# Tuning an Antibody Fv Against a DUF4314 Domain-Containing Protein

Target, the DUF4314 domain-containing protein from Ruminococcus: MRITSRNEVESYRSRYPAGTRICCDCMSDDPRPVPPGTTGTVIGVDDMCSIMVSWDNGQGLSLVPGVDSFHVISQEENISESPDMGMQL

Starting antibody Fv, heavy chain (HC) and light chain (LC), each numbered sequentially: VH: EVKLVESGGGLVKPGGSLKLSCAASGFTFSKKSMSWVRQTPEKRLEWVVSILPLDFAGYLDSVKGRFTVSRDNARNILYLQMTSLRSEDTAMYFCARITRRFYSSYHVMDVWGAGTSVTVSS VL: DVLMTQTPLSLPVSLGDQASISCRSSQTLLFGNGYNRFDWFLQKPGQSPKLLIYKASNRFSGVPDRFSGSGSGTDFTLKISRVEAEDLGVYYCFQSKSLPFTFGGGTKLEIK

This is the structural model for those sequences.
Amino acid sequence: MRITSRNEVESYRSRYPAGTRICCDCMSDDPRPVPPGTTGTVIGVDDMCSIMVSWDNGQGLSLVPGVDSFHVISQEENISESPDMGMQL
Amino acid sequence: EVKLVESGGGLVKPGGSLKLSCAASGFTFSKKSMSWVRQTPEKRLEWVVSILPLDFAGYLDSVKGRFTVSRDNARNILYLQMTSLRSEDTAMYFCARITRRFYSSYHVMDVWGAGTSVTVSS
Amino acid sequence: DVLMTQTPLSLPVSLGDQASISCRSSQTLLFGNGYNRFDWFLQKPGQSPKLLIYKASNRFSGVPDRFSGSGSGTDFTLKISRVEAEDLGVYYCFQSKSLPFTFGGGTKLEIK
Repeated sequence: MRITSRNEVESYRSRYPAGTRICCDCMSDDPRPVPPGTTGTVIGVDDMCSIMVSWDNGQGLSLVPGVDSFHVISQEENISESPDMGMQL
Repeated sequence: EVKLVESGGGLVKPGGSLKLSCAASGFTFSKKSMSWVRQTPEKRLEWVVSILPLDFAGYLDSVKGRFTVSRDNARNILYLQMTSLRSEDTAMYFCARITRRFYSSYHVMDVWGAGTSVTVSS
Repeated sequence: DVLMTQTPLSLPVSLGDQASISCRSSQTLLFGNGYNRFDWFLQKPGQSPKLLIYKASNRFSGVPDRFSGSGSGTDFTLKISRVEAEDLGVYYCFQSKSLPFTFGGGTKLEIK
């Protein structure tokens, strides 16, 4: 069993700073979950370690570490797949 | 139906120990954050501790090192182990459920128990 | 710590009066998404606190529409348009933006 402190909140803030692009993989215990595959932008991490997200579909539900599944979207991969670079034939 | 029932309060001398329990039913206990909140004889409310689904916990500074929150997800019981009790710890102790999915990205203590009384007196 | 200052400490009213309760925080409670981490609770005599208003202005389920919350940042107000006997008790404001989370000192709504 872990007992957490403000260090865990700061750890989550460092990993998920505001502006981070994120994808929901699974949000289970909710009557109106964010659908899998929905993307959004992190607004911040609150003092409950909830990752607050402005979802691209208009939803505003937070992600809860250990309950919801999600991953960060890399912007560098988007640049490497530009249409001109990917259309060599 | 959501219910929270506290127990384990009592009279204890300064320096003593007490373990409070909060039995929960009617929701997926392991997926919710929970809090202990106390009410002093002067009717002030003080947030004491919150525990998150990964068992991370944030404490009021005056209870750090003396109080430990934990839970048993198999039995749906939230605990507060209190040690080195002081007269200023005298209060009614409530457990509360925190709902993160209420109307967007917001957490709120939406269900409270009736409380259990703790008296620390010589 | 965020200090929550409620005024008045005691509010005597006649049934049917309009009532207004104020809470001021020592720091802004507004997050970047425009949400205030601010709630109102009511504790009726002999009961535990009950959620009344969340996110500054949203009535919790079952709360009558004579209750309304307003304000943002550091200044928040709870209004009751027509006080009924069941509204008597102590009102507490609460912030959950910054650890440690803190309550106001309470406002006792009571009959003149």

Every structure and every effect on binding described here was computed by a prediction model, a reasonable guess at best, and none was measured.

## 1. HC F56Y/H107Y with LC L99G

The first mutant combined HC F56Y/H107Y with LC L99G, a set predicted to make binding much weaker than in the starting design. In that design, HC Phe56 (CDR-H2) lay against target Arg2, Thr4, Glu8 and Tyr12. HC His107 (CDR-H3) hydrogen-bonded to Ser50, and LC Leu99 (CDR-L3) covered Asp47 while its backbone hydrogen-bonded there. The mutant could not be placed reliably, so its new contacts are unknown. Glycine has no side chain to cover Asp47, which may have contributed, but the three swaps cannot be separated. The start remained the current lead.

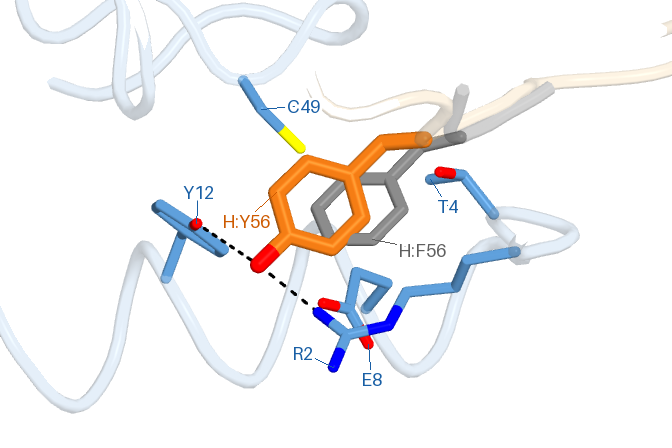
HC F56Y near target Arg2, Thr4, Glu8, Tyr12 and Cys49, with the old side chain in gray, the new one in orange and the target's residues in blue. Each close-up shows one of several predicted models, with close polar atoms joined by dashes; only those that persist from model to model count as bonds in the text.

## 2. LC G34V/F38L/L99F

If LC G34V/F38L/L99F is engineered into this binder, the target is predicted to find it a tighter partner. Phe99 (CDR-L3) kept the backbone hydrogen bond to Asp47 and the contact with that residue, and added Met48. Val34 (CDR-L1) reached Ile43, where glycine had made no steady contact, although neighboring LC Asn33 lost its own hold on Ile43. Position 38 touched nothing before or after. The larger hydrophobic surface at 34 and 99 probably helped, though the swaps were never tested apart. All three were carried forward into the new current lead.

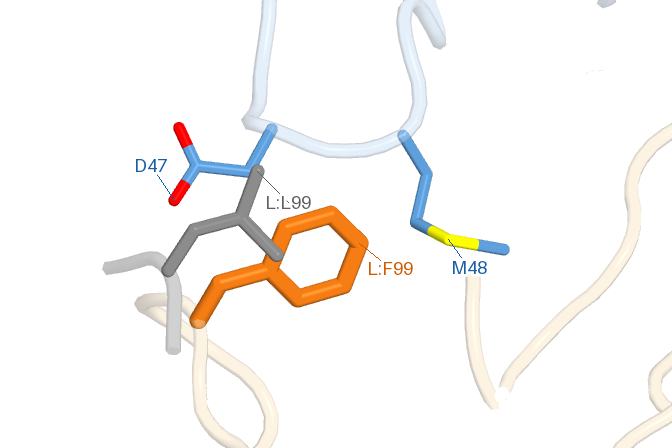
LC L99F beside target Asp47 and Met48.

## 3. HC T28H with LC F101M

If HC T28H and LC F101M are introduced into the binder together, binding is predicted to stay about the same as in the current lead. HC position 28 (CDR-H1) made no steady contact as threonine or as histidine. LC Phe101 (CDR-L3) had rested on target Met48, and Met101 lost that contact. Nearby, the backbone of HC Ala57 shifted its hydrogen bonding from Thr4 to Ser5. The contacts do not show why losing the Met48 contact cost so little. Neither swap was kept.

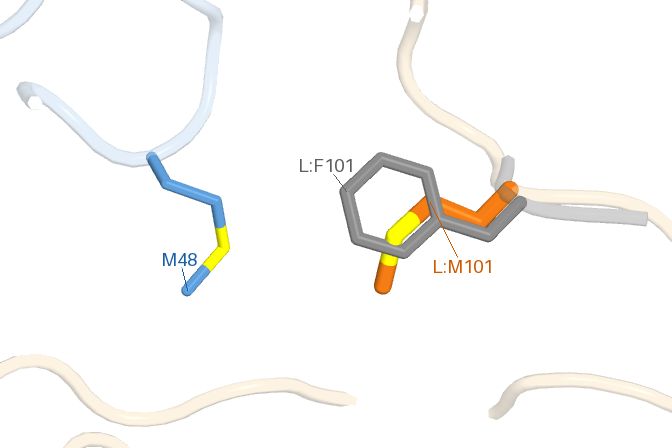
LC F101M beside target Met48.

## 4. HC R100Y with LC S98P

HC R100Y with LC S98P was predicted to make binding no different from that of the current lead. Arg100 (CDR-H3) had formed a salt bridge with Asp68, hydrogen-bonded to the backbones of Ser28 and Ser62, and lain against Met27 and Val64. Tyr100 gave up the charge pairing and hydrogen bonds but settled against Met48, Ser50 and Val64. LC position 98 (CDR-L3) only grazed Asp47 with either residue. The aromatic ring's new contacts may have offset the lost charge. The lead stayed as it was, with Arg100 in place.

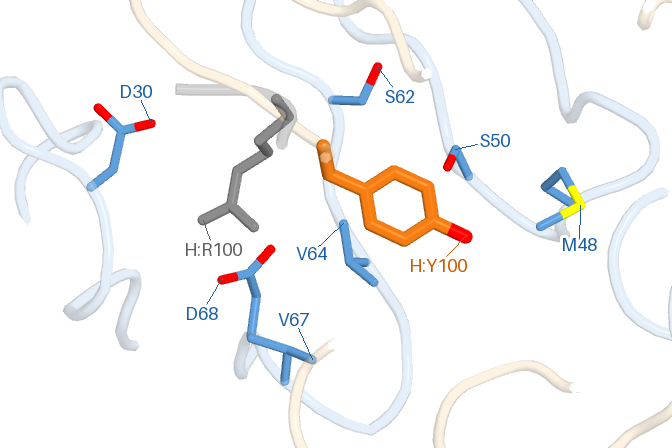
HC R100Y among target Asp30, Met48, Ser50, Ser62, Val64, Val67 and Asp68.

## 5. HC G58I/R101N with LC F31L

If HC G58I/R101N and LC F31L are engineered into this binder, the target is predicted to find it a looser partner than the current lead. LC Phe31 (CDR-L1) had spread across Ile43, Gly44, Val45, Asp46 and Met52, whereas Leu31 kept only Met52. HC Ile58 (CDR-H2) gained Ser5, and HC Asn101 (CDR-H3) merely brushed Leu61, losing arginine's light touch on Asp30. Leucine's smaller, non-aromatic side chain may have covered too little, but the combination leaves the blame open. All three swaps were dropped.

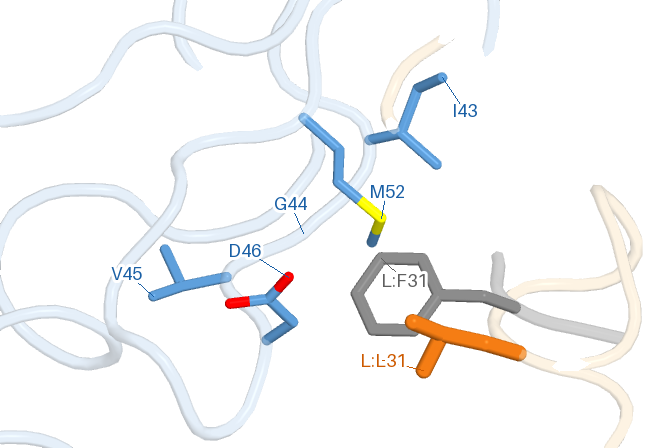
LC F31L beside target Ile43, Gly44, Val45, Asp46 and Met52.

## 6. HC S105W

If HC S105W is introduced into the current lead, binding to the target is predicted to weaken. Ser105 (CDR-H3) had no steady contact there. Trp105 gained many, lying against Ile43, Met52, Val53, Ser54, Gly60 and Leu61 and hydrogen-bonding to the backbone of Val53. Elsewhere, HC Phe56 lost Thr4, HC Arg100 lost Met27 and LC Val34 lost Ile43. The bulky side chain may have disturbed its neighbors, since its own contacts do not explain the result. Ser105 stayed.

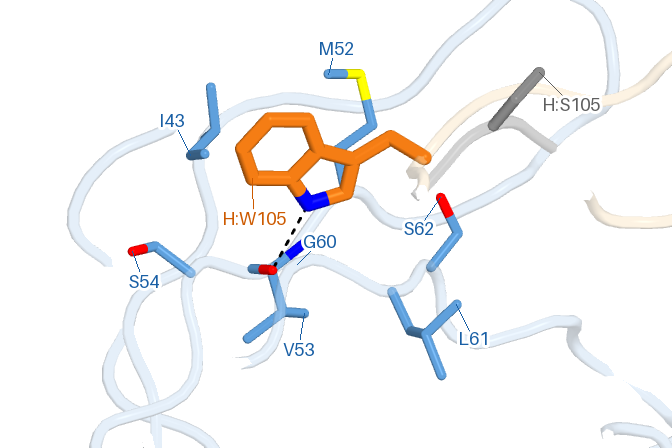
HC S105W among target Ile43, Met52, Val53, Ser54, Gly60, Leu61 and Ser62.

## 7. HC S104G/Y106T

HC S104G/Y106T was predicted to make binding stronger than in the current lead. Both positions are in CDR-H3, and neither gained a steady contact: Gly104 still grazed Gly60, while Thr106 lost tyrosine's light touch on Met52. The gains came from neighbors, as HC Tyr103 reached Gln59 and HC His107 reached Met48. There were losses too, including HC Lys31 against Val67. Smaller side chains may have given the loop room to settle, though the pair was not split. Both swaps entered the new current lead.

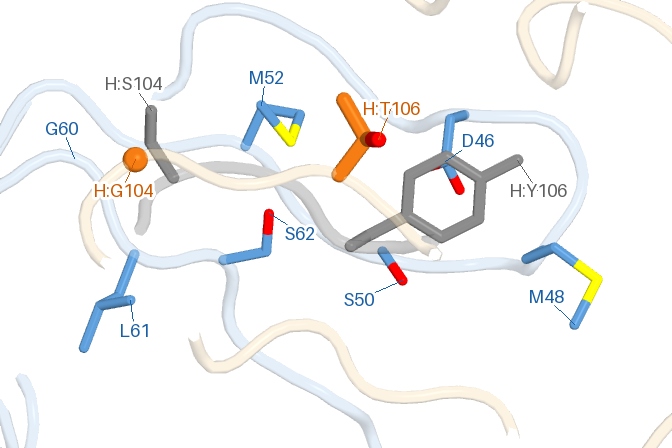
HC S104G/Y106T near target Asp46, Met48, Ser50, Met52, Gly60, Leu61 and Ser62.

## 8. HC R101M with LC R37K

If HC R101M and LC R37K are engineered into this binder, the target is predicted to find it an essentially unchanged partner. LC Lys37 (CDR-L1) kept arginine's salt bridge with Asp46, as expected when one positive charge replaces another. HC Met101 (CDR-H3) still brushed Leu61 but no longer Asp30. Around them, HC Arg100 gained a salt bridge with Asp30 and lost Val64, while HC Tyr103 and His107 lost Gln59 and Met48. The current lead was retained without these swaps.

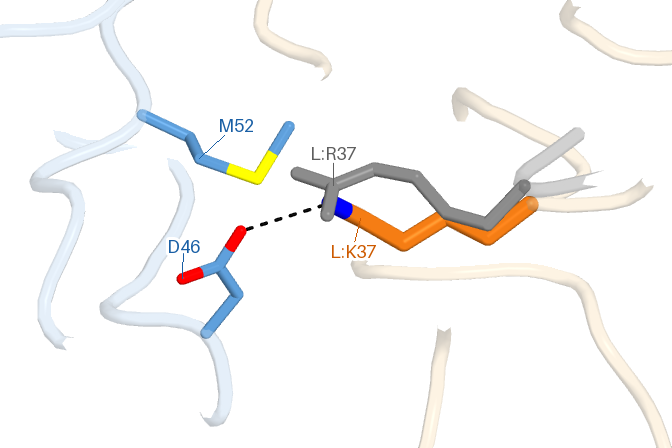
LC R37K beside target Asp46 and Met52.

## 9. HC Y103T

If HC Y103T is introduced into the current lead, binding to the target is predicted to improve. At this CDR-H3 position, Tyr103 had lain against Gln59, and Thr103 sat against Gly60 instead. A compact side chain may suit the surface around Gly60 better than a large aromatic one, although a single exchanged contact is thin evidence. As the only swap in this mutant, it can be credited with the predicted gain. Thr103 joined the current lead.

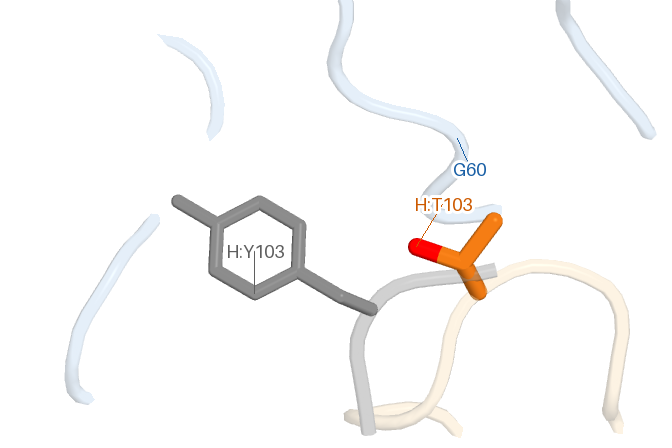
HC Y103T beside target Gly60, with the old binder laid onto the new pose.

## 10. HC S105W

On the updated lead, HC S105W was predicted to make binding much weaker. Ser105 now grazed Met52. Trp105 again covered Ile43, Met52, Val53, Ser54, Gly60 and Leu61 and hydrogen-bonded to Val53's backbone. In exchange, HC Thr103 lost Gly60, and HC Thr106 lost both its hydrogen bond to Asp46 and its contact with that residue. The large ring probably cost the loop more than it supplied. Ser105 was retained.

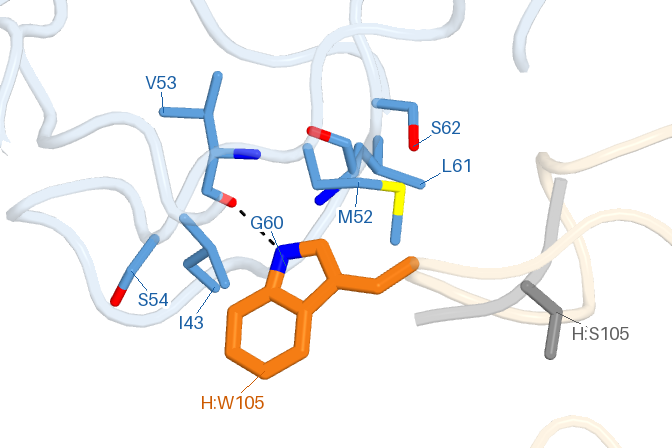
HC S105W in the updated lead, among target Ile43, Met52, Val53, Ser54, Gly60, Leu61 and Ser62.

## 11. HC T106Y

If HC T106Y is engineered into this binder, the target is predicted to find it a much looser partner than the current lead. In that lead, Thr106 hydrogen-bonded to Asp46 and nestled against Asp46, Ser50 and Met52. Tyr106 held none of these steadily, and HC His107 lost Met48 as well. Tyrosine is probably too large for this spot, since it can also hydrogen-bond and so polarity alone does not explain the loss. Thr106 stayed.

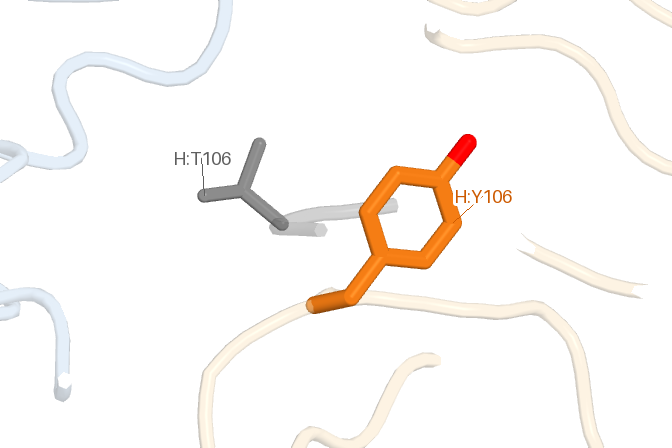
HC T106Y with the old binder laid onto the new pose, where no target residue is close enough to be drawn.

## 12. HC S105W with LC G32A

If HC S105W and LC G32A are introduced together, binding to the target is predicted to weaken relative to the current lead. Trp105 made the same broad contacts as before, and once more Thr103 lost Gly60 and Thr106 lost Asp46. LC position 32 (CDR-L1) only skimmed Ile43 as glycine or alanine. A new contact between LC Phe101 and Asp47 did not offset the rest. Tryptophan's bulk is again the likelier problem. Neither swap was adopted.

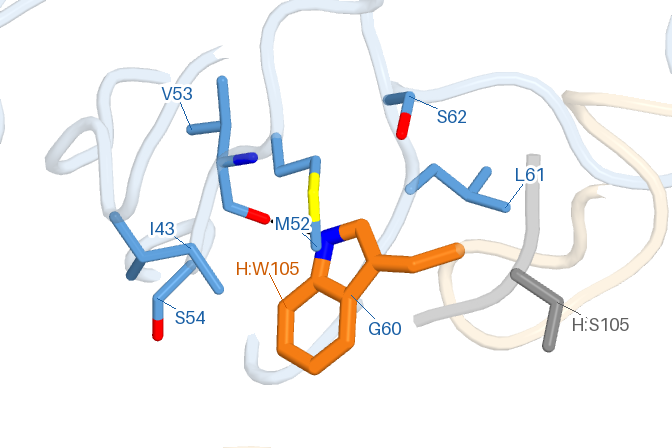
HC S105W, modelled with LC G32A, among target Ile43, Met52, Val53, Ser54, Gly60, Leu61 and Ser62.

## 13. HC F102S/S105W

HC F102S/S105W was predicted to make binding weaker than in the current lead. Phe102 (CDR-H3) had only brushed Leu61, and Ser102 made similarly light touches on Asp30, Arg32, Gly60 and Leu61. Trp105 repeated its wide coverage, and the Thr103 and Thr106 contacts disappeared again. Trimming position 102 evidently did not make enough room for tryptophan, if room was the problem. The lead went forward unchanged.

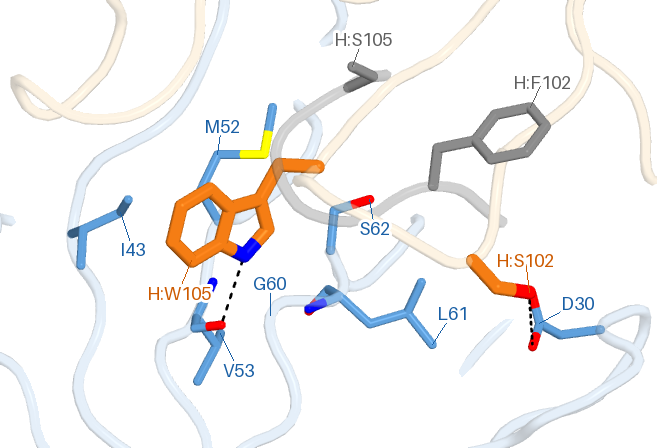
HC F102S/S105W near target Asp30, Ile43, Met52, Val53, Gly60, Leu61 and Ser62.

## 14. HC K31G/F56I with LC F101R

If HC K31G/F56I and LC F101R are engineered into this binder, the target is predicted to find it a much looser partner than the current lead. HC Lys31 (CDR-H1) had hydrogen-bonded to Ser28 and covered Asp29 and Val67, while Gly31 only skimmed Asp29. HC Ile56 exchanged Glu8 for Arg2 and Thr4. LC Arg101 gained a salt bridge with Asp47 and kept Met48, but LC Phe99 lost its backbone hydrogen bond to Asp47. Removing lysine's charge and length may have hurt, though no swap was isolated. None was kept.

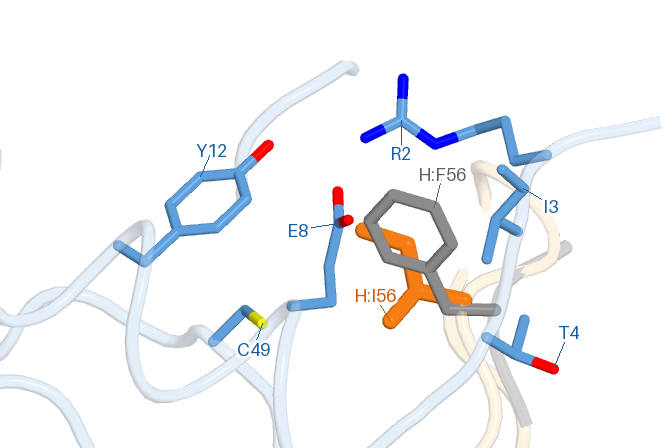
HC F56I near target Arg2, Ile3, Thr4, Glu8, Tyr12 and Cys49.

## 15. HC R100L with LC F31L

If HC R100L and LC F31L are introduced together, binding to the target is predicted to weaken greatly relative to the current lead. Leu100 kept Val64 but lost Met27, the salt bridge with Asp68 and the hydrogen bonds to the backbones of Ser28 and Ser62. LC Leu31 kept Asp46 and Met52 but lost Gly44 and Val45. Leucine can replace neither arginine's charge nor its hydrogen bonding, a likely part of the loss. The shares of the two swaps remain unknown, and both were rejected.

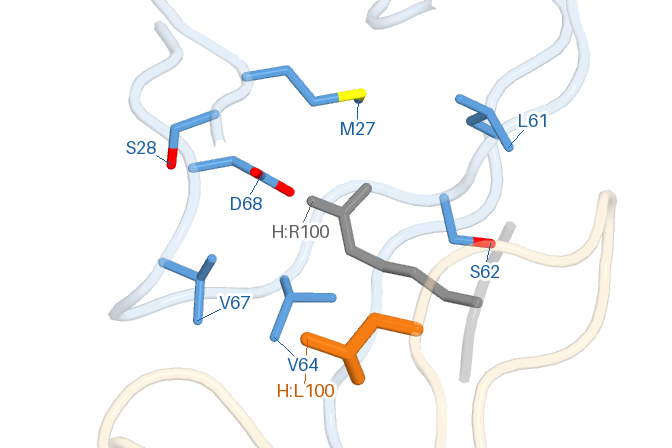
HC R100L among target Met27, Ser28, Leu61, Ser62, Val64, Val67 and Asp68.

## 16. HC F102I/T106S

HC F102I/T106S was predicted to make binding no different from that of the current lead. Ser106 preserved the hydrogen bond to Asp46 but lost threonine's contacts with Asp46, Ser50 and Met52. Ile102 skimmed Leu61, much as phenylalanine had. Serine is small and carries a hydroxyl like threonine, which may be why the change was tolerated. The lead kept Phe102 and Thr106.

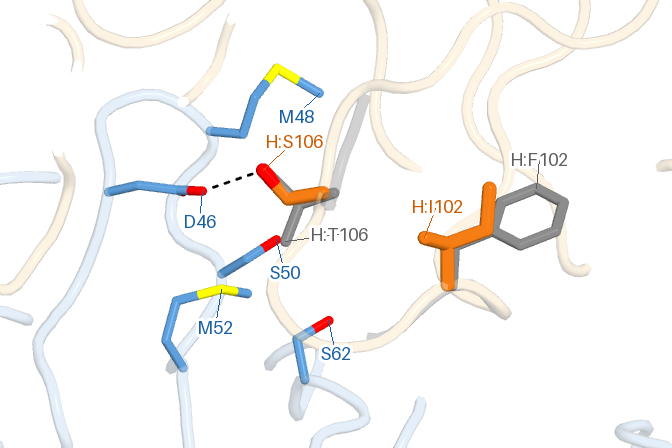
HC F102I/T106S near target Asp46, Met48, Ser50, Met52 and Ser62.

## 17. HC K32S/A57H/R101A

If HC K32S/A57H/R101A is engineered into this binder, the target is predicted to find it a looser partner than the current lead. Lys32 (CDR-H1) had formed a salt bridge with Asp29, and uncharged Ser32 made no steady contact. His57 (CDR-H2) lost the backbone hydrogen bonding that Ala57 had shared with Ile3, leaving only light touches. Ala101 gained Pro31. The missing charge pair is a plausible cause, but the swaps were not separated. None was carried forward.

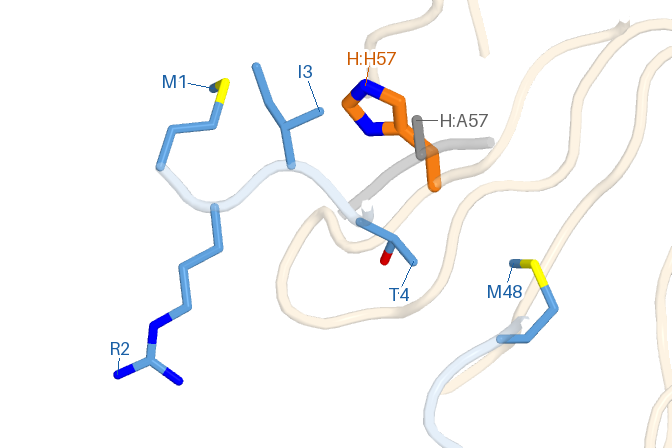
HC A57H near target Met1, Arg2, Ile3, Thr4 and Met48.

## The final design

The best design was the lead established by HC Y103T. It carried HC Y103T/S104G/Y106T and LC G34V/F38L/L99F, and was predicted to bind much more strongly than the start, with moderate confidence in its modelled interface.

Final antibody Fv: VH: EVKLVESGGGLVKPGGSLKLSCAASGFTFSKKSMSWVRQTPEKRLEWVVSILPLDFAGYLDSVKGRFTVSRDNARNILYLQMTSLRSEDTAMYFCARITRRFTGSTHVMDVWGAGTSVTVSS VL: DVLMTQTPLSLPVSLGDQASISCRSSQTLLFGNVYNRLDWFLQKPGQSPKLLIYKASNRFSGVPDRFSGSGSGTDFTLKISRVEAEDLGVYYCFQSKSFPFTFGGGTKLEIK

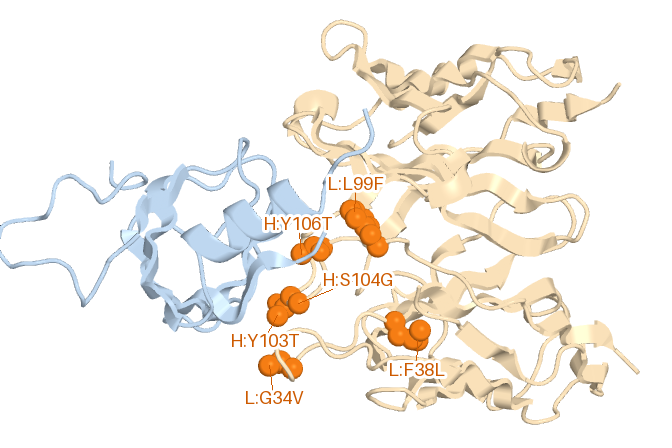
The whole final complex, with the target in pale blue, the binder in pale orange and the side chains that differ from the start as orange spheres.

## What this target wants from a binder

The predictions favor positive charge facing the target's acidic residues: HC Lys32 toward Asp29, HC Arg100 toward Asp68 and LC Arg37 toward Asp46, where lysine also served. At HC 100, tyrosine was tolerated in an earlier lead, while leucine appeared only in a much weaker pair. HC Lys31 also seems worth keeping for its contacts with Ser28, Asp29 and Val67.

In CDR-H3, they favor compact side chains. Threonine at 103 helped on its own, and position 106 suited threonine or serine but not tyrosine. Tryptophan at 105 is best avoided: it lowered predicted binding every time, twice as the only swap, despite its many contacts.

The light chain seems to want aromatic surface at 31 and 99, near Asp46, Asp47 and Met48. That support comes only from combined swaps, as does the case for keeping HC Phe56. LC 101 looks more forgiving, since methionine there changed little. The broadest lesson is that new contacts count for little, in these predictions, when neighboring ones are lost.